Researcher: The target is an archaeal protein containing a mannose-6-phosphate isomerase type II C-terminal domain, and the binder is an antibody Fv.

Target: MSENIHKIWGERRRILLNDKVEIDLLYLKKNCFCSTHTHKFKENKFIVILGKIIIDTEFDSIMLTKNNSWIVSPPLKHRFYAIEDSVMIECASVRKGNIDENDICREKQGGRMIKGKEYTLEQLREKGMLGL

Starting design: VH: DVQLQESGPSLVKPSQTLSLTCSVTGDSVDKNGFSWIRKFPGNRLEYMGYVNKYGVANYNPSLKSRISITRDTSKNQYYLDLNSVTTEDTATYYCANSDGEYWGQGTLVTVSA VL: DIVLTQSPATLSVTPGNSVSLSCRASQSVGIALHWYQQKSHESPRLLIKAASKRESGIPSRFSGSGSGTDFTLSINSVETEDFGMYFCQQETYDYTTFGGGTKLEIK

Co-folded model of the target and the binder:
């Protein structure tokens, strides 16, 4: 079972995957954010272990600190943004069918916030800032 | 068009807190990031910090122990508080948007007994 | 702790001549390097973004080049309105820094 996946915002480590549940441990870098995305079937619960996270949805921005959790139900568009280096658990489940790792539709790339301005992965690459 | 305007005292005594306001029009402090920069006598610029669209601030490490940048979204303003000032904090203070395209006209703050 | 070193500190030039201003970073900043002009009694004015991209309304006599650690602002055929201070600024991660500046003055 894999596996560590490196992202612009940090690292995702798979803890559990079966037909109904996907559990991942997320290591998030300060000022980084994931893609804005939605799921057709997965419902996600985010549980903060360490640090401080904002969950942006279409309607609201929700701040989570240690031991806080929040549920995002499909098809609500959302992303997470790390105010500081953070660790959280993402628990995904489905009521019908099976967990599908391809159950994700991305609208905008993830990236970093620099001086209060958001830069996508592509913008950071264009500016030679990915390794920084 | 975006306009930024600094306001606050022009004279502050040593050991006190310097407090400045930046009023923003044509843009929103809850949608974009905004910064404080200062220019010392002798023409040296120093980036002091910013506040982002979530109200989260980040500071120049050399100032981190005594600087605070906050905002009030209902007034569309953001603020600088600099604690325990000395004469070395005498400077012209500017507010600016994060892109550096729009700057206030600057306000001279003198720290003197 | 990225230090930007600008040279020369002062540059005297006769209008009509061309000049180059140097900015050197203590470590790579990619192309996240910007140039500002500041004339007496004015706020800084952004000239060049991302090492080489001239801002709207900036005359074509201004150009920027470089990447990594070595950057240059060039002014072809300096005009009297160009005299003043020039600053480079790097933009990485959590905070930014400015160079010490170059004063461009009439010879």
């Amino acid at each position: 079972m894999s596996e560590n996946i490196h992202k612009i915002w940090g690292e995702r480590r798979r803890i559990l995957l079966n037909d109904k549940v996907e559990i991942d441990l997320l290591y998030l870098k300060k000022n980084c954010f994931c893609s804005t995305h939605t799921h057709k079937f997965k419902e996600n619960k985010f549980i903060v272990i360490l640090g401080k996270i904002i969950i942006d949805t279409e309607f609201d921005s929700i701040m989570l600190t240690k031991n806080n959790s929040w549920i995002v139900s499909p098809p609500l568009k959302h992303r997470f943004y790390a105010i500081e280096d953070s660790v959280m658990i993402e628990c995904a489940s489905v009521r019908k069918g099976n967990i599908d790792e391809n159950d994700i539709c991305r609208e905008k790339q993830g990236g970093r916030m620099i001086k209060g301005k958001e830069y996508t992965l592509e913008q950071l690459r264009e500016k030679g800032m990915l390794g920084l | 068009d975006v306009q930024l305007q600094e306001s606050g005292p022009s004279l502050v005594k040593p050991s006190q807190t310097l407090s400045l306001t930046c009023s923003v029009t044509g843009d929103s402090v809850d949608k974009n990031g905004f910064s404080w920069i200062r220019k010392f006598p002798g023409n040296r610029l120093e980036y002091m910090g910013y506040v982002n669209k979530y109200g989260v601030a980040n500071y120049n490490p050399s100032l981190k122990s005594r600087i605070s940048i906050t905002r009030d979204t209902s007034k569309n303003q953001y603020y600088l508080d600099l604690n325990s000032v000395t004469t070395e904090d005498t400077a012209t203070y500017y507010c600016a948007n994060s892109d550096g395209e729009y700057w206030g006209q600057g306000t001279l703050v003198t720290v003197s007994a | 702790d990225i230090v930007l070193t600008q040279s020369p500190a002062t540059l005297s030039v006769t209008p009509g001549n061309s000049v180059s201003l140097s900015c050197r970073a203590s470590q790579s900043v990619g192309i996240a390097l910007h140039w500002y002009q500041q004339k007496s009694h004015e706020s800084p004015r952004l000239l060049i973004k991302a090492a080489s991209k001239r801002e709207s309304g900036i005359p074509s006599r201004f150009s920027g080049s470089g990447s990594g650690t070595d950057f240059t602002l060039s002014i072809n055929s300096v005009e009297t309105e160009d005299f003043g201070m020039y600053f480079c600024q790097q933009e990485t991660y959590d905070y930014t820094t400015f160079g010490g500046g170059t004063k461009l003055e009439i010879k």

Where is the site?

Modeller: It spans strand residues such as the target's Y81, a stretch from R112 to Y119 that loops through K115 and G116, and helical K127 with the loop after it. Numbering is sequential along each chain. All structures and outcomes here are predictions, with no affinity measurements behind them.

Researcher: Each candidate builds on the incumbent, the best design so far. What do VH Y54H and S98T do?

Modeller: Predicted binding is much weaker, and the start remains the incumbent. In CDR-H2, Y54 lies against the target's I54, D56, Y81 and M113 and hydrogen-bonds to D56 and R79. In CDR-H3, S98 hydrogen-bonds to target K115. Histidine may lack the reach, or threonine's methyl may crowd the loop, but the candidate has no reliable placement to show which.

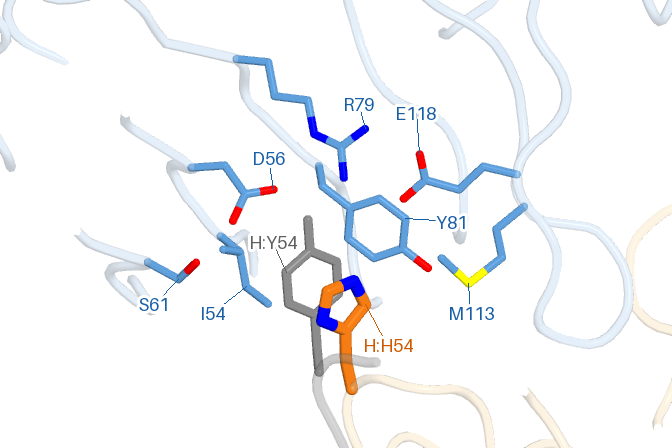
VH Y54H near target D56, R79 and Y81, with the old side chain gray, the new one orange and target residues blue. Dashes in these pictures mark polar contacts in a single prediction; the discussion ignores those that don't recur across predictions.

Researcher: And VH Y50N with VL G30A?

Modeller: The modelled interface improves, and both changes are kept. In CDR-H2, asparagine retains contact with target K115 and replaces ring packing against G116 with a hydrogen bond to its backbone, which may suit this loop better. VH N58 also gains a hydrogen bond to target N31. CDR-L1 position 30 only grazes the target either way, though neither change is tested alone.

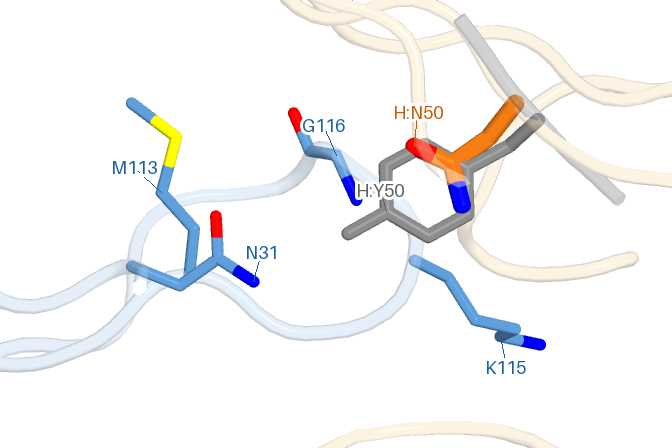
VH Y50N with target N31, M113, K115 and G116.

Researcher: What about VL I31L and A32G, in CDR-L1?

Modeller: Computed binding goes up, making this the incumbent. Leucine still rests against target K127 and adds a hydrogen bond between their backbones, while glycine gives up most contact with target M129. VL T92 gains a backbone hydrogen bond to target R112, although some packing elsewhere is lost. The pair may let the loop settle more comfortably.

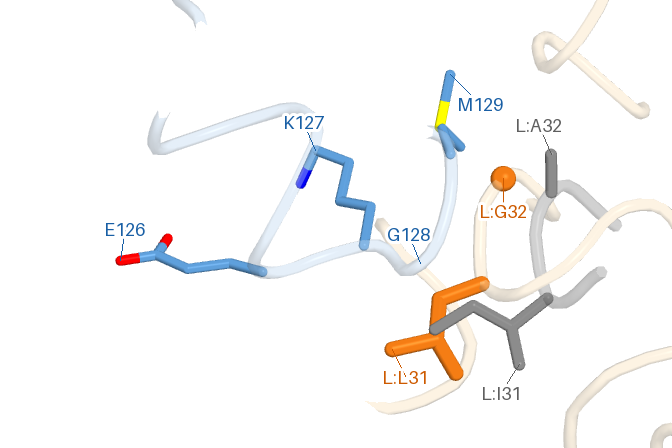
VL I31L and A32G beside target E126 through M129.

Researcher: How does VH N52R fare?

Modeller: The modelled interface deteriorates sharply, so the change is dropped. This CDR-H2 asparagine hydrogen-bonds to target Y81 and touches M113. Arginine yields no dependable pose; perhaps it is too long for a spot that suits a short amide.

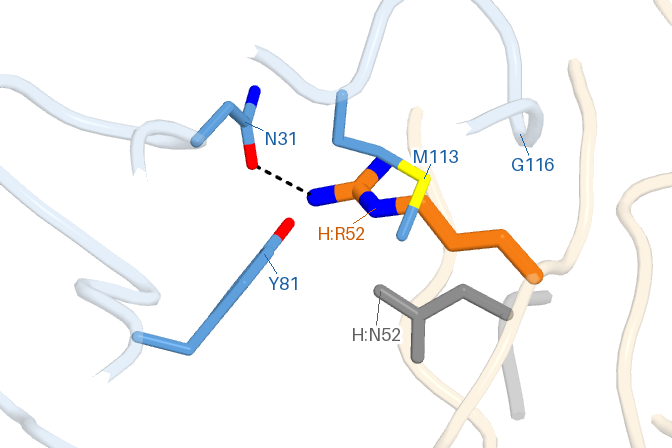
VH N52R with target N31, Y81, M113 and G116.

Researcher: And VH G33A, in CDR-H1?

Modeller: Predicted binding is stronger, and the change carries forward. Glycine hardly reaches target G116, whereas alanine sits against it. VH N52 also gains contact with G116, and VH S98 packs against target K115 and K117. The added methyl probably fills a small gap.

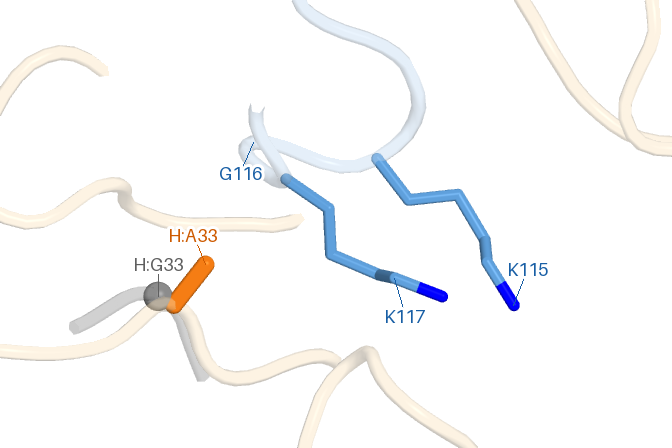
VH G33A beside target K115, G116 and K117.

Researcher: What happens with VH D99Q and VL A50L?

Modeller: Computed binding goes far down, and neither is kept. D99, in CDR-H3, forms a salt bridge with target K117, which neutral glutamine cannot do. A50, in CDR-L2, just brushes target K127, and leucine adds bulk there. Without a trustworthy pose, either could be responsible.

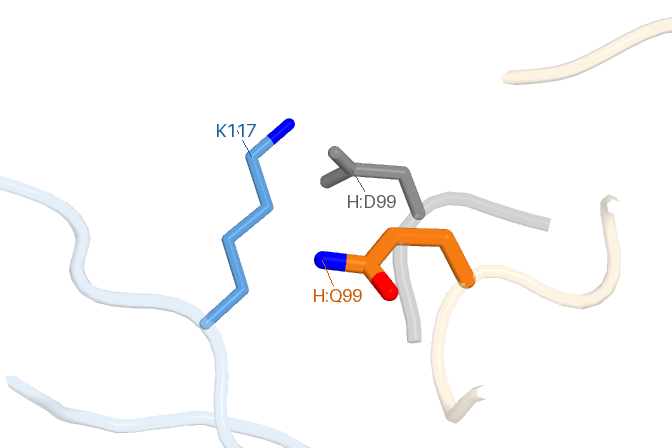
VH D99Q with target K117.

Researcher: How about VL A30F with G32D?

Modeller: Predicted binding is weaker, so the incumbent stands. Phenylalanine extends alanine's contact with target G128 to M129 and L132. Aspartate forms a salt bridge with target K127, as does VL E91. These gains do not explain the result, though losing glycine's flexibility may carry a cost.

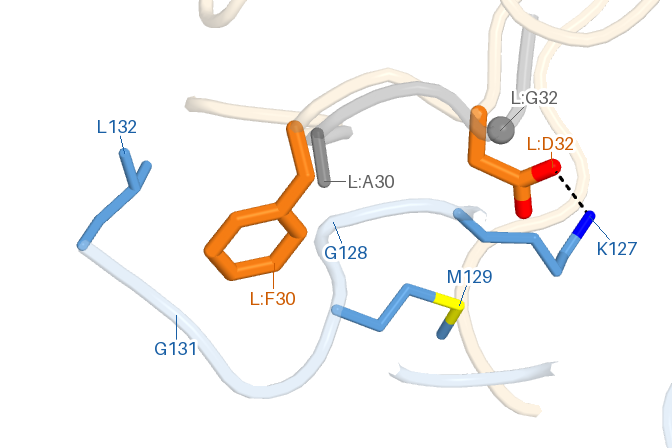
VL A30F and G32D near target K127, G128, M129 and L132.

Researcher: What does VL E91V do, in CDR-L3?

Modeller: The modelled interface deteriorates, and glutamate stays. In the incumbent it forms salt bridges with target K115 and K117, hydrogen-bonds to Y119 and packs against I114 and K115. Valine keeps only the K115 packing, so the lost polar partnerships are the likely cause.

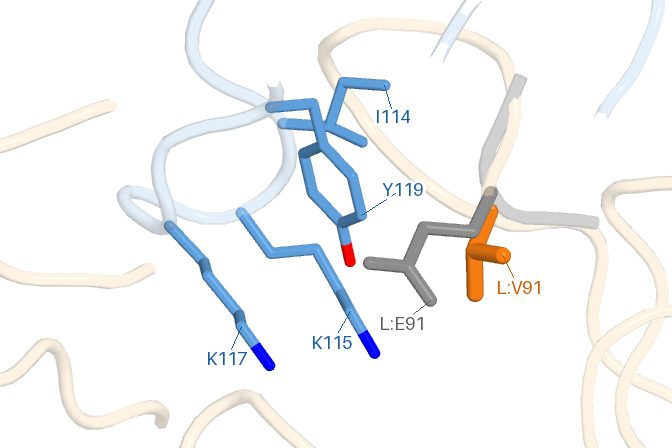
VL E91V with target I114, K115, K117 and Y119.

Researcher: And VL E91R?

Modeller: Predicted binding is far weaker than the incumbent's, and the change is discarded. No clear pose emerges, but a positive side chain in glutamate's place would be expected to repel target K115 and K117.

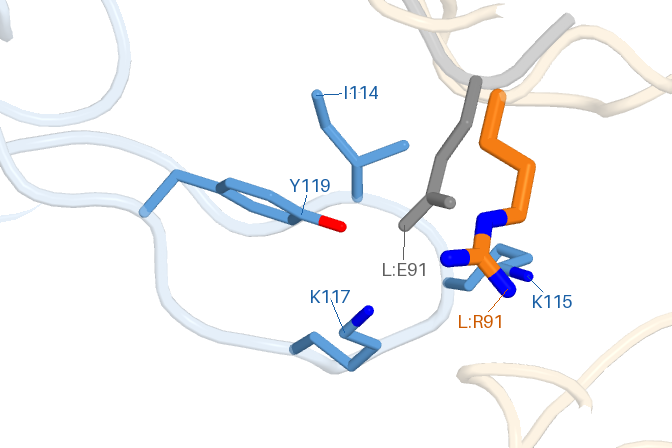
VL E91R laid onto the earlier design's pose, with target I114, K115, K117 and Y119.

Researcher: What comes of VL L31P and G32L?

Modeller: Computed binding goes down steeply, and both are dropped. Proline still touches target K127 but loses the backbone hydrogen bond, consistent with its rigid ring and missing amide hydrogen. Leucine at 32 reaches target Y119 and M129, yet VL A30 loses its packing with G128, and VL T92 with M129. Together the changes may distort the loop's fit.

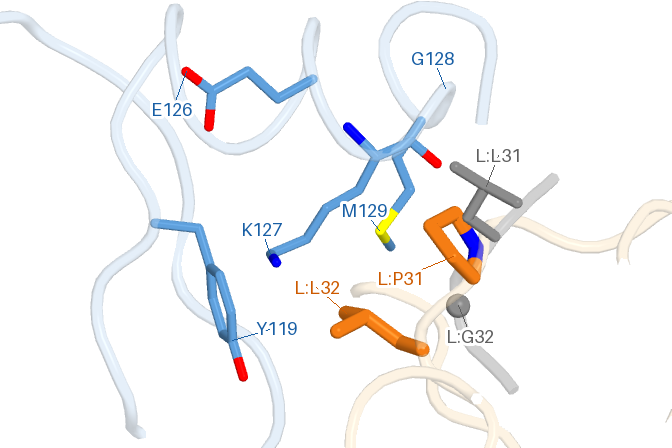
VL L31P and G32L near target Y119, K127, G128 and M129.

Researcher: What about VH D99K with VL E91Q?

Modeller: Predicted binding is much weaker, leaving the incumbent in place. Both original side chains form salt bridges with target K117, and VL E91 also pairs with target K115. Lysine reverses one negative charge and glutamine removes the other. The candidate cannot be placed reliably, but the target's two lysines probably lose their acidic partners.

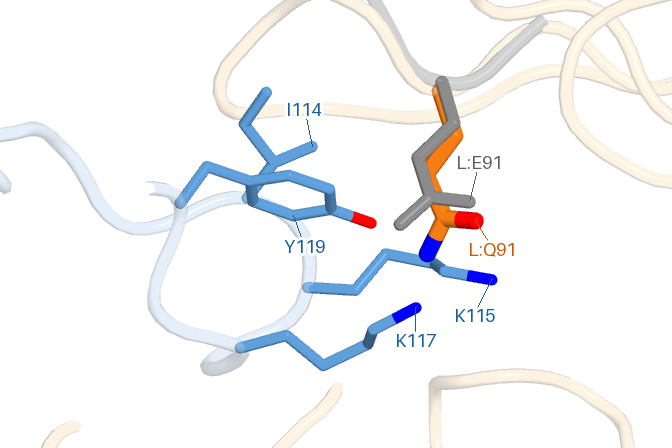
VL E91Q laid onto the earlier design's pose, with target I114, K115, K117 and Y119.

Researcher: And VL G32V alone?

Modeller: The modelled interface deteriorates, so glycine remains. Valine packs against target K127 and M129, where glycine only skims M129, so contacts alone do not account for this. Every candidate that enlarges this glycine fares worse, suggesting that the loop needs its small size or backbone freedom.

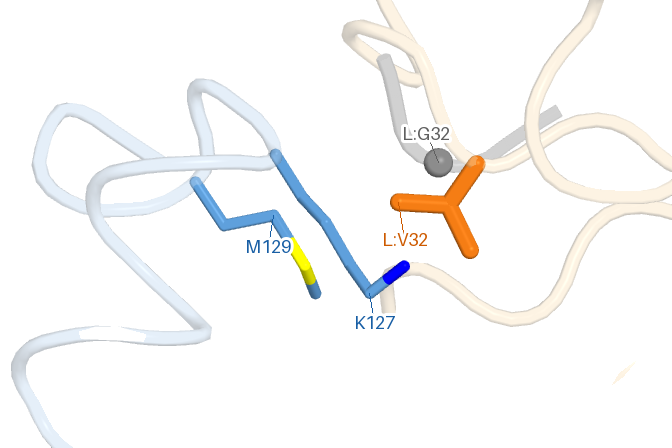
VL G32V with target K127 and M129.

Researcher: How do VH S98A and D99N fare?

Modeller: Computed binding goes down sharply, and neither is kept. Alanine retains the main-chain hydrogen bond to target K115 but loses serine's bond to that residue's backbone, along with the packing there. Asparagine hydrogen-bonds to target K117 in place of aspartate's salt bridge and packing. Either loss could matter.

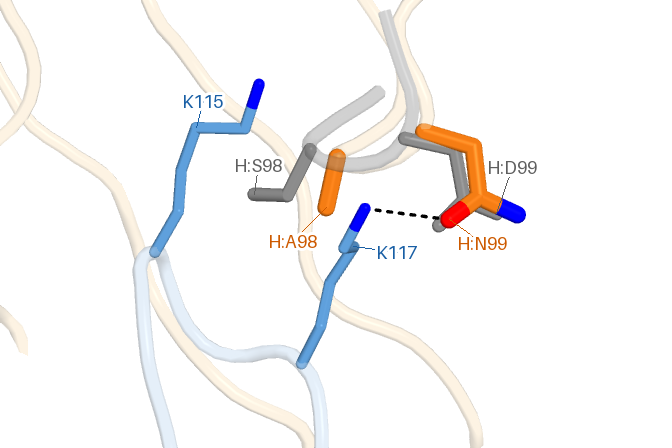
VH S98A and D99N beside target K115 and K117.

Researcher: And VH N52D with VL Q89Y?

Modeller: Predicted binding is weaker, so both are dropped. Aspartate still touches target G116 but loses the hydrogen bond to Y81 and contact with M113, while VH Y54, N58 and S98 also lose contacts. CDR-L3 position 89 only grazes target K115 either way. That points toward the aspartate, though it is not tested alone.

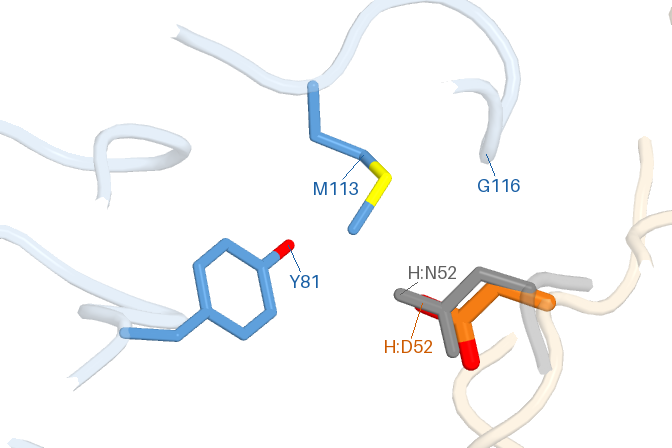
VH N52D with target Y81, M113 and G116.

Researcher: Which design is best overall?

Modeller: The one carrying VH G33A and Y50N with VL G30A, I31L and A32G. Its predicted binding is far stronger than the start's, and its interface is modelled with confidence.

Final design: VH: DVQLQESGPSLVKPSQTLSLTCSVTGDSVDKNAFSWIRKFPGNRLEYMGNVNKYGVANYNPSLKSRISITRDTSKNQYYLDLNSVTTEDTATYYCANSDGEYWGQGTLVTVSA VL: DIVLTQSPATLSVTPGNSVSLSCRASQSVALGLHWYQQKSHESPRLLIKAASKRESGIPSRFSGSGSGTDFTLSINSVETEDFGMYFCQQETYDYTTFGGGTKLEIK

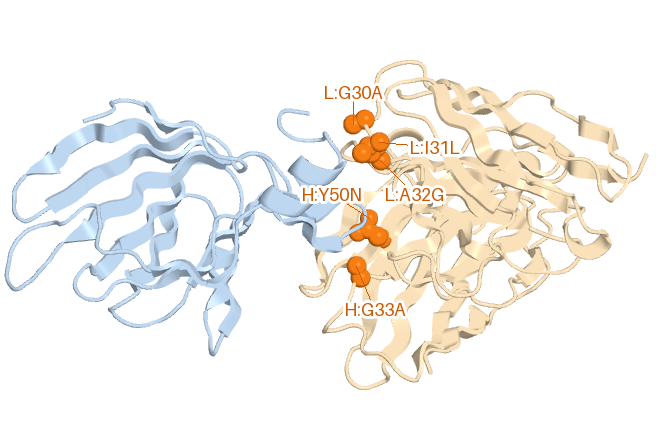
The final complex, with the target pale blue, the binder pale orange and side chains that differ from the start as orange spheres.

Researcher: What does this target want from a binder?

Modeller: The predictions favor acidic side chains at VL 91 and VH 99, facing the target's K115 and K117, with serine at VH 98 bonding to that loop. Beside target G116 they favor alanine at VH 33 and probably asparagine at VH 50, while VH N52 and Y54 hold the surface around target Y81. Near target K127, they favor VL L31, with its backbone hydrogen bond, followed by glycine. They disfavor neutralizing or reversing the acids, putting charge at VH 52 and enlarging VL 32, even when that adds contacts.